# Editing a nanobody against an Enterococcus bacteriocin immunity protein

The starting design is a 117-residue nanobody (VHH) that sets all three CDR loops against a helical face of its target, a bacteriocin immunity protein from Enterococcus.

Target sequence: MSESKFVIMMNQLSVAYSDEKVAQMPKIKEMIFNAAQELEKTENTKLVGTKLCHAITLSYLETKQPFPEAVINLYYQLKHDAEIYQGIAMSTMLLPLWF

Starting design: QVQLVESGGGLVQPGGSLRLSCAASRSSARFFYMGWYRQAPGKERESVASHFLGGATTYADSVKGRFTISRDNAKNTVYLQMNSLKPEDTAVYYCTTLELRTGEYSWGQGTQVTVSS

Structure prediction before any mutation:
Amino acid sequence: MSESKFVIMMNQLSVAYSDEKVAQMPKIKEMIFNAAQELEKTENTKLVGTKLCHAITLSYLETKQPFPEAVINLYYQLKHDAEIYQGIAMSTMLLPLWF
Amino acid sequence: QVQLVESGGGLVQPGGSLRLSCAASRSSARFFYMGWYRQAPGKERESVASHFLGGATTYADSVKGRFTISRDNAKNTVYLQMNSLKPEDTAVYYCTTLELRTGEYSWGQGTQVTVSS
């Protein structure tokens, strides 16, 4: 059975991973790839999206470095599922100002 | 461990076409991406094209519109259709993969593509 949400999220992860600027950022590449592995194992798009959004937020707060547009796009794509799954994410206001 | 078998290289005149194939030895492996790199004499290896599990594809700017990557998941095989070939496309082309479950990268031995009058 092909889940449209599974395929959509796997494509979103693939697009972000393939970005030229992300290719120069090993920790971000690893974070995205780990999410792809968990998605394959669990097929739980809401949980994976929530965990990855949280990881992106923590990485930004820890490093304060600008993220590539591809990571910003990924974050907002995942944010809808994270907000539906766990309600409104507390750190959404910080990421738009710092990308 | 995954072995990659490349084929389809050769000598072709400018404007010609070639189709590269790369088959993975283990049919049960699931790859996050399968793709192609190339290395011309005296140059660093560069990414040419990749095909991701979700269907996304990437291309180097120098090959967009001329090269098309495609993938047969049932055969764990990736293809690179190269049209309108130019002398600067001359290189050894390497197949590369990233296996999703293991995180292992694999590389083929390479196949020579020569575009010359």
């Amino acid at each position: 059975m092909s889940e449209s949400k599974f395929v959509i999220m796997m494509n979103q992860l693939s697009v972000a991973y393939s970005d030229e600027k992300v290719a120069q950022m090993p920790k971000i590449k690893e974070m995205i790839f780990n999410a792809a592995q968990e998605l394959e194992k669990t097929e739980n798009t809401k949980l994976v999206g929530t965990k990855l959004c949280h990881a992106i937020t923590l990485s930004y707060l820890e490093t304060k470095q600008p993220f590539p547009e591809a990571v910003i796009n990924l974050y907002y794509q995942l944010k809808h599922d994270a907000e539906i799954y766990q309600g409104i994410a507390m750190s959404t206001m910080l990421l738009p100002l710092w990308f | 461990q995954v072995q990659l078998v490349e084929s389809g290289g050769g000598l072709v005149q400018p404007g010609g076409s070639l189709r590269l194939s790369c088959a993975a030895s283990r049919s049960s492996a699931r790859f996050f991406y399968m793709g192609w790199y190339r290395q011309a004499p005296g140059k660093e290896r560069e990414s040419v094209a990749s095909h991701f599990l979700g269907g996304a594809t990437t291309y180097a700017d120098s090959v967009k519109g001329r090269f098309t990557i495609s993938r047969d998941n049932a055969k764990n095989t990736v293809y690179l259709q190269m049209n309108s070939l130019k002398p600067e496309d001359t290189a050894v082309y390497y197949c590369t993969t990233l296996e999703l479950r293991t995180g292992e990268y694999s590389w083929g031995q390479g196949t020579q593509v020569t575009v010359s009058s």

Numbering is sequential along each chain and follows no antibody scheme. All structures and binding outcomes here are computed predictions, not measurements.

In CDR1, Arg30 forms a salt bridge with target Glu40, and Phe32 lies among target Met10, Ser14, Tyr17, Phe33 and Ala36. In CDR2, Phe52 and Leu53 cover target Ser14, Ser18 and Met10. In CDR3, Leu98 and Leu100 share target Phe33, Leu100 and Arg101 make backbone hydrogen bonds to target Gln37, and Tyr105 hydrogen-bonds to target Tyr17.

## Trial 1: L53V

Leu53, which rests on target Met10, is shortened to valine. Predicted affinity increases, and the variant becomes the current lead. Val53 keeps the Met10 contact, while binder Leu100 stops packing against target Gln37. The compact side chain may suit the loop better, though the contacts do not explain the gain.

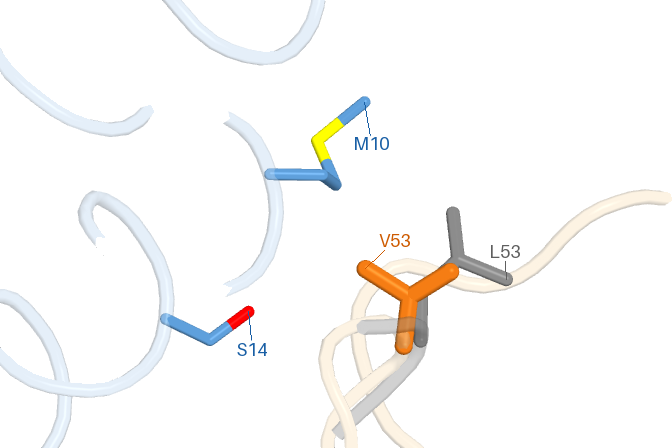
L53V beside target Met10 and Ser14, with the old side chain gray, the new one orange and target residues blue. Only one of the repeated predictions is pictured each time, with dashes for its possible hydrogen bonds; only those that persist from model to model count as bonds in the text.

## Trial 2: L98M and G103N

Leu98, against target Phe33, becomes methionine, and Gly103, which grazes target Phe33 and Gln37, becomes asparagine. The result is expected to be a much weaker binder and cannot be placed reliably. Methionine may fit the ring less snugly, or asparagine may crowd CDR3; the two effects cannot be separated.

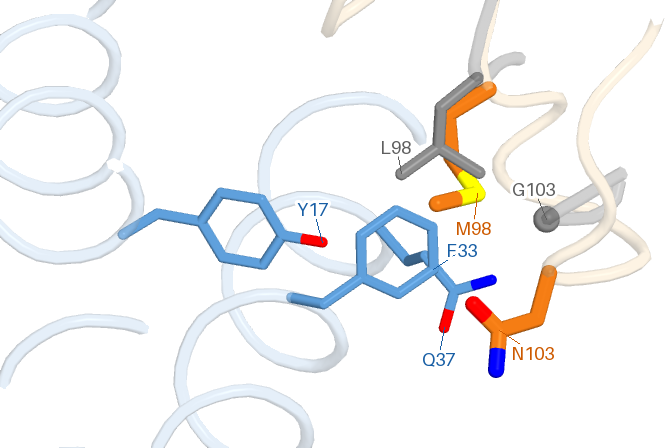
L98M and G103N with target Tyr17, Phe33 and Gln37.

## Trial 3: F52E

Glutamate replaces Phe52, whose ring spans target Ser14, Tyr17 and Ser18. Predicted affinity decreases sharply, and no dependable binding position emerges. A carboxylate is costly to bury and probably cannot stand in for a broad ring on this uncharged patch.

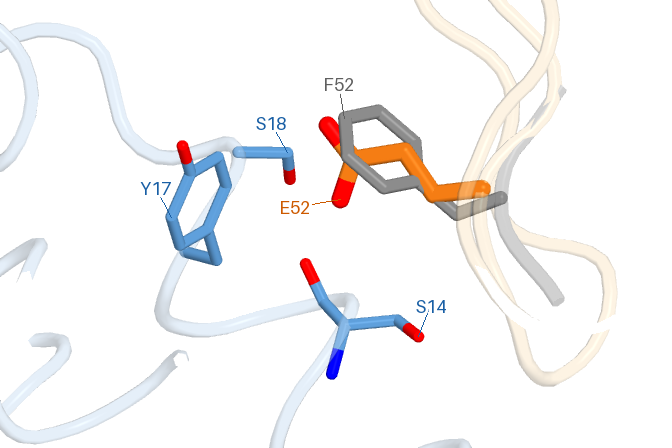
F52E laid onto the earlier pose, near target Ser14, Tyr17 and Ser18.

## Trial 4: F32W

Phe32, now touching target Ser14, Tyr17, Phe33 and Ala36, grows to tryptophan. This design is expected to be a stronger binder, so the edit is carried forward. Trp32 keeps those partners and adds target Leu13. Binder Leu100 regains its packing with target Gln37, while binder Val53 loosens from target Met10. In this version of the binder, the larger ring may fill the space more fully.

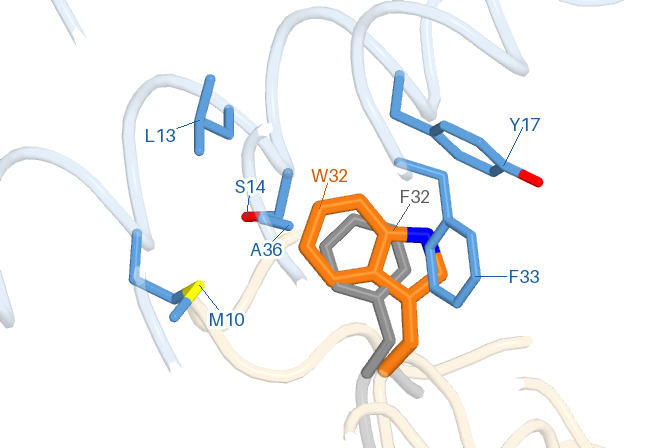
F32W among target Met10, Leu13, Ser14, Tyr17, Phe33 and Ala36.

## Trial 5: G54L and L100Y

Gly54, skimming target Asn11 and Ser14, becomes leucine. Leu100, in contact with target Met10, Phe33, Ala36, Gln37 and Glu40, becomes tyrosine. A large decrease in predicted affinity follows, and the binder's placement is uncertain. Both edits add bulk close to the target, so either could cause crowding.

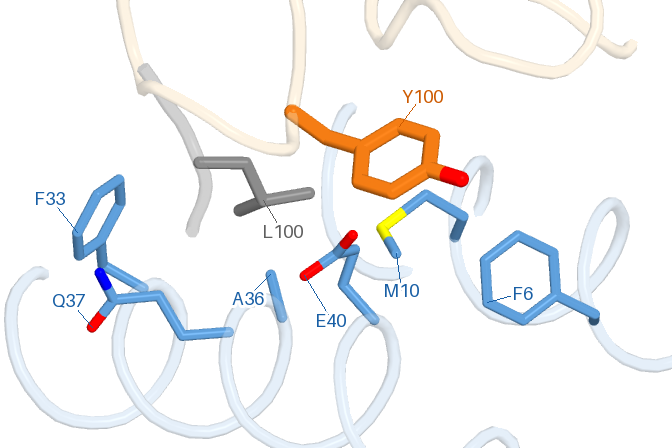
L100Y with target Phe6, Met10, Phe33, Ala36, Gln37 and Glu40.

## Trial 6: G54N

Gly54 alone now changes to asparagine, beside target Asn11 and Ser14. The variant is expected to bind far more weakly than the current lead. It has no convincing docked arrangement. There may be too little room for asparagine where this loop passes the helix.

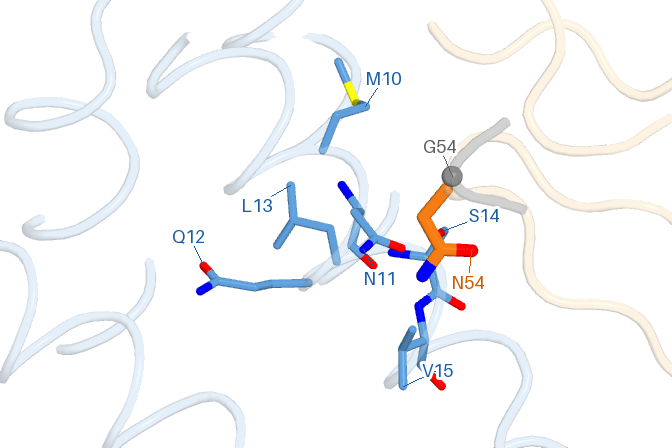
G54N laid onto the earlier pose, along target Met10 through Val15.

## Trial 7: S28N

Ser28 in CDR1, which has no lasting contact with the target, becomes asparagine. Predicted affinity is essentially unchanged, and the edit is not kept. Asn28 also stays clear of the target, which probably explains the tolerance. Binder Val53 regains target Met10 and binder Arg101 forms a salt bridge with target Glu40, without evident benefit.

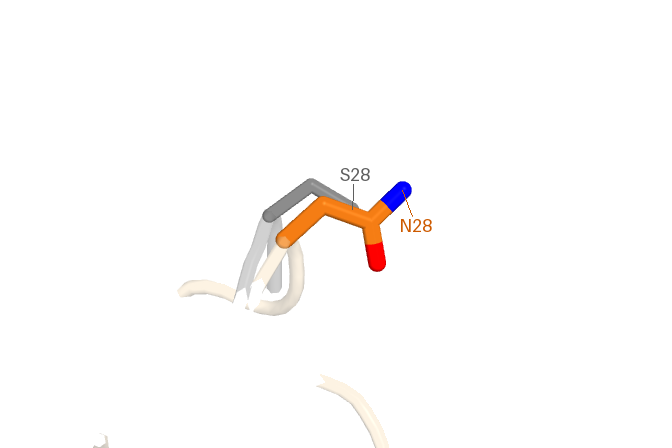
S28N, with no target residue near enough to draw.

## Trial 8: R101D

Arg101 brushes target Gln37, Glu40 and Lys41, and aspartate reverses its charge. Predicted affinity decreases steeply. The binder shifts, leaving Asp101 without a stable partner. Repulsion from Glu40 is a plausible cause, since charges act even without close packing.

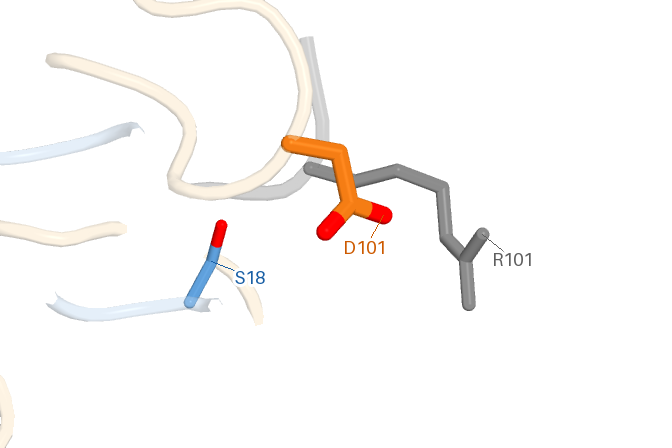
R101D with target Ser18, the old binder laid onto the new pose.

## Trial 9: R30W

Tryptophan replaces Arg30, which lies against target Phe6 and forms a salt bridge with target Glu40. A much weaker binder is expected. Trp30 touches both residues and also target Met10, while binder Arg101 takes up a salt bridge with Glu40. Neither addition appears to make up for the charge pair lost at position 30.

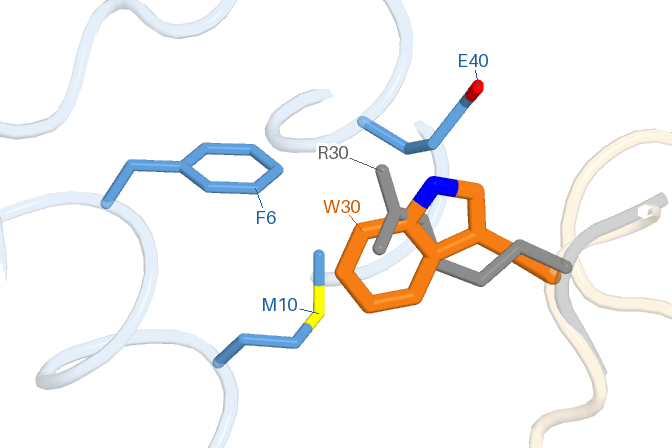
R30W beside target Phe6, Met10 and Glu40.

## Trial 10: F52Q

Phe52, resting on target Tyr17 and Ser18 in the current lead, becomes glutamine. Predicted affinity decreases greatly. Gln52 hydrogen-bonds to target Ser14 and Ser18, but the ring's packing is gone. Such bonds must compete with water, so they probably repay little of that loss.

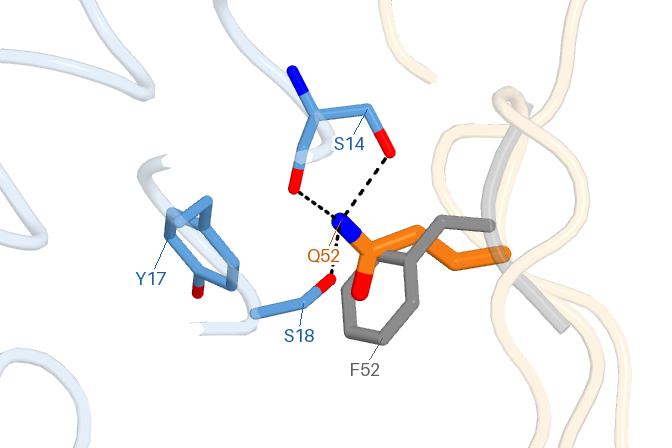
F52Q facing target Ser14, Tyr17 and Ser18.

## Trial 11: G54A and Y105E

Gly54, in slight contact with target Asn11 and Ser14, becomes alanine. Tyr105, by now without a consistent target partner, becomes glutamate. Predicted affinity increases, and both edits join the current lead.

Ala54 meets target Met10 and makes a backbone hydrogen bond to Asn11, while Glu105 remains unengaged. Binder Tyr33 gains target Tyr17, binder Thr58 gains target Ser18, and binder Ala56 adds a backbone hydrogen bond to Asn11. Binder Arg30 and Leu100 give up target Phe6 and Met10, respectively. A methyl group may settle CDR2 against the helix, but neither edit can be credited alone.

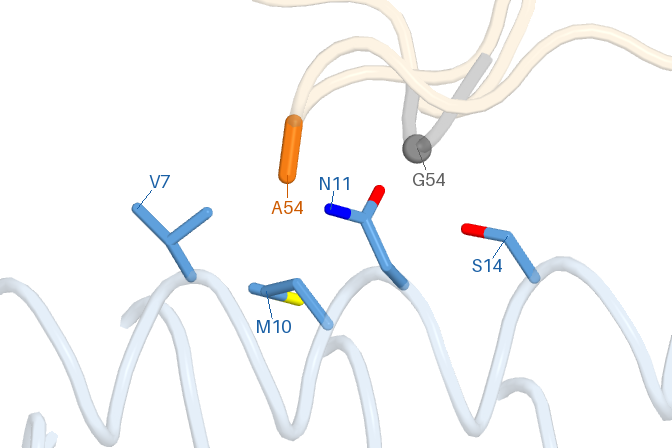
G54A near target Val7, Met10, Asn11 and Ser14.

## Trial 12: L100A

Leu100, lying across target Phe33, Ala36, Gln37 and Glu40, is trimmed to alanine. The design is expected to be a far weaker binder, and its position on the target is unresolved. Alanine could still offer the backbone hydrogen bond to Gln37, so lost hydrophobic bulk is the likelier cause.

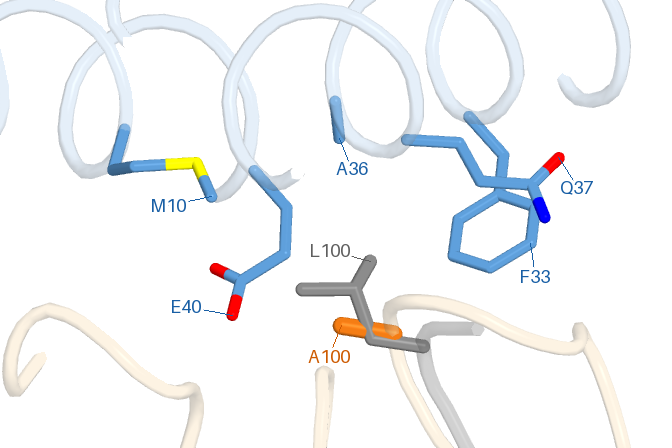
L100A with target Met10, Phe33, Ala36, Gln37 and Glu40.

## Trial 13: F52L

Leucine takes the place of Phe52 over target Ser14, Tyr17 and Ser18. The decrease in predicted affinity is large. Leu52 retains only Tyr17, and the binder moves: its Tyr33, Ala54 and Ala56 lose their respective links to target Tyr17, Met10 and Asn11. Hydrophobicity alone seems insufficient, and the flat ring may help position its neighbors.

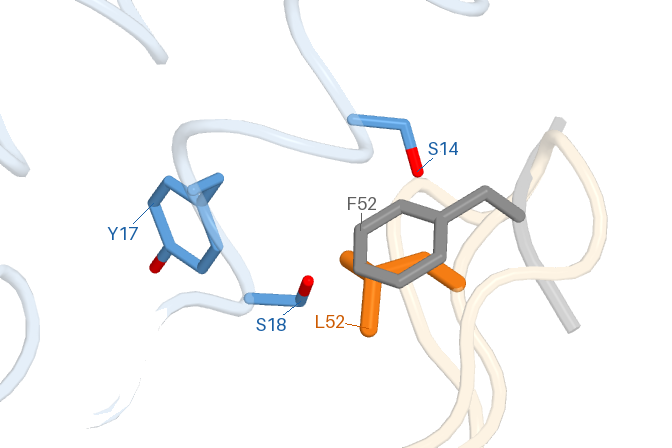
F52L against target Ser14, Tyr17 and Ser18.

## Trial 14: T58I and T102V

Thr58, on target Ser18, becomes isoleucine, and Thr102, just reaching target Gln37, becomes valine. Binding is expected to be much weaker. Ile58 keeps Ser18 and adds target Val15, while Val102 stays marginal, so the contacts do not account for the loss. Each edit removes a hydroxyl that might support loop shape or hydration.

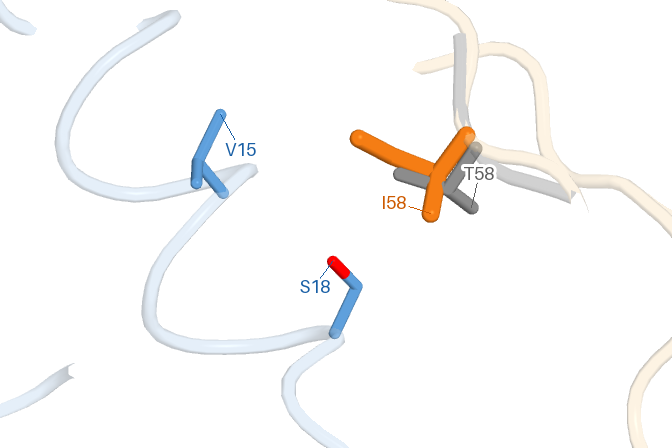
T58I beside target Val15 and Ser18.

## Trial 15: W32V

Trp32, nestled among target Leu13, Ser14, Tyr17, Phe33 and Ala36, becomes valine. Predicted affinity decreases severely, with no trustworthy placement of the binder. Valine is probably too short to span the surface that an aromatic ring covers.

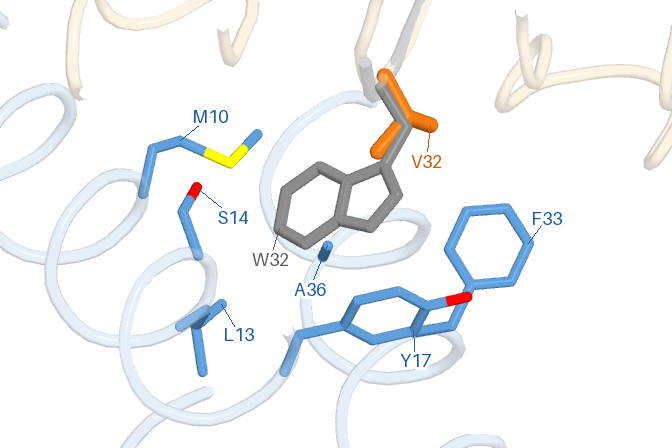
W32V laid onto the earlier pose, among target Met10, Leu13, Ser14, Tyr17, Phe33 and Ala36.

## Trial 16: F52H and G55R

Phe52, covering target Ser14, Tyr17 and Ser18, becomes histidine, and Gly55, at the edge of target Asn11, becomes arginine. Together they are expected to give a far weaker binder.

His52 hydrogen-bonds to Ser14 and touches target Val15, and Arg55 forms a salt bridge with target Glu3. Binder Trp32 and Val53 gain target Met10, but Trp32 leaves target Phe33 and binder Arg30 loses target Glu40 altogether. The new contacts seem to displace more valuable ones, through either edit or both.

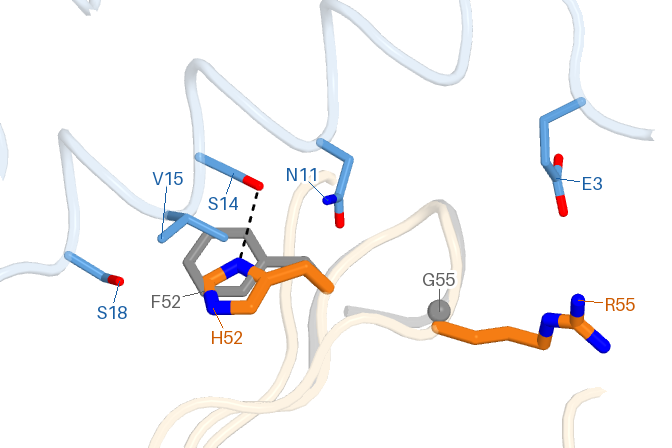
F52H and G55R with target Glu3, Asn11, Ser14, Val15 and Ser18, the old binder laid onto the new pose.

## Trial 17: V53L

Val53, now only grazing target Met10, reverts to leucine. Predicted affinity decreases, so valine stays. Leu53 makes just glancing contact with target Met10 and Glu40. As in the first trial, the preference may reflect loop fit more than direct contact.

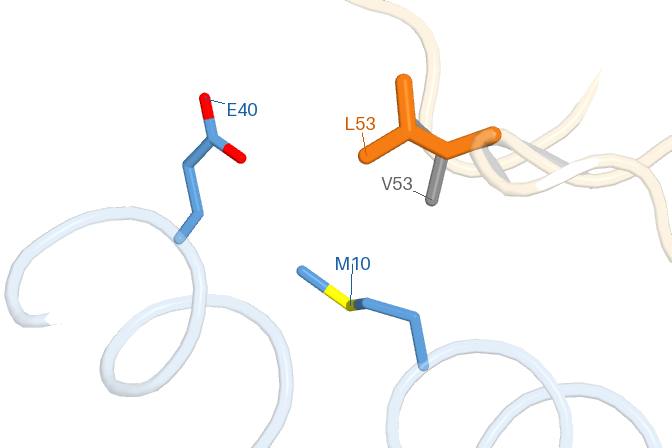
V53L near target Met10 and Glu40.

## Trial 18: G55V

Valine replaces Gly55, which lightly brushes target Asn11. The variant is expected to be a much weaker binder. Val55 makes no closer contact, binder Ala54 trades target Met10 for Asn11, and binder Ala56 loses its backbone hydrogen bond to Asn11. The turn may need a conformation that glycine adopts easily and branched valine resists.

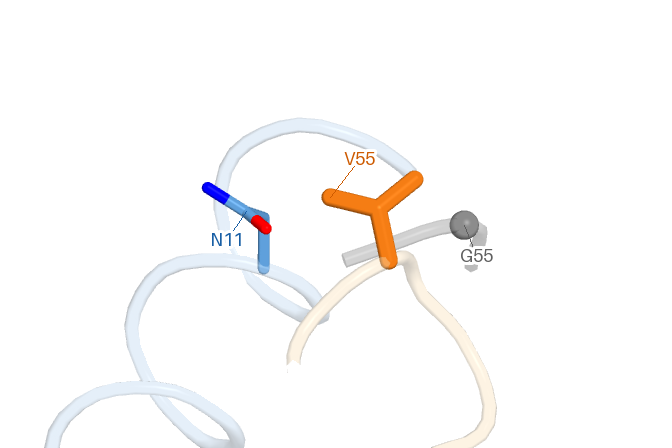
G55V next to target Asn11.

## Trial 19: W32F

Trp32, contacting target Leu13, Ser14, Tyr17, Phe33 and Ala36, returns to phenylalanine. Predicted affinity increases, making this the current lead. Phe32 exchanges Leu13 for target Met10, which binder Val53 also regains. The preference seen in trial 4 is thus reversed. Only G54A and Y105E have been adopted in between, which suggests that they alter which ring fits best.

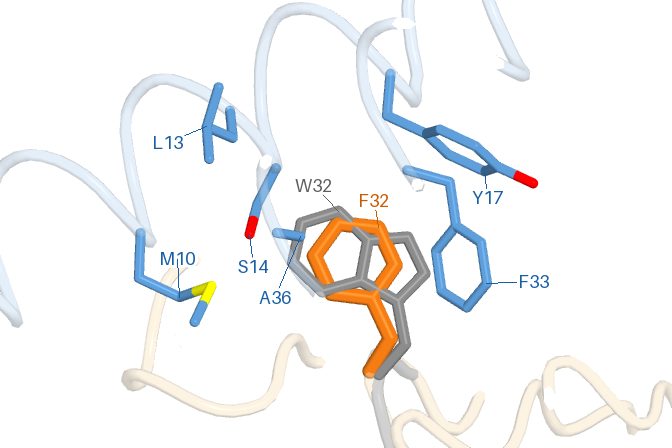
W32F among target Met10, Leu13, Ser14, Tyr17, Phe33 and Ala36.

## The final design: L53V, G54A and Y105E

The best design overall carries these three edits and is expected to be a far stronger binder than the starting design. Its interface is predicted with confidence.

Final sequence: QVQLVESGGGLVQPGGSLRLSCAASRSSARFFYMGWYRQAPGKERESVASHFVAGATTYADSVKGRFTISRDNAKNTVYLQMNSLKPEDTAVYYCTTLELRTGEESWGQGTQVTVSS

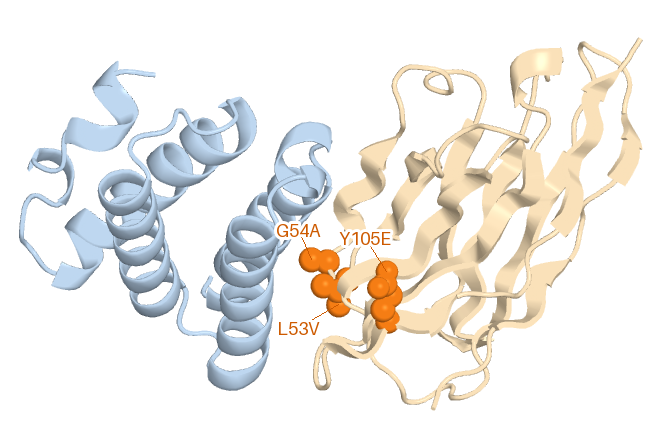
The final complex, with the target pale blue, the binder pale orange and side chains that differ from the start as orange spheres.

## What this target wants from a binder

The predictions favor a hydrophobic core built on binder positions 32, 52 and 100. Position 32 needs an aromatic ring against target Tyr17, Phe33 and Ala36, with phenylalanine preferred in the final setting. Position 52 favors phenylalanine over target Ser14, Tyr17 and Ser18, and position 100 favors leucine across target Phe33, Ala36, Gln37 and Glu40.

Around that core, they favor arginine at binder positions 30 and 101, near target Glu40, and backbone hydrogen bonds to target Gln37 and Asn11. CDR2 does best with the compact run of Val53, Ala54 and Gly55, although Ala54 is tested only together with Glu105.

The predictions argue against shrinking the core side chains to small aliphatic ones, putting polar residues or leucine at 52, adding bulk at 54 or 55, and giving up the positive charges near target Glu40. Extra contacts alone are a poor guide, since several variants gain them while losing predicted affinity.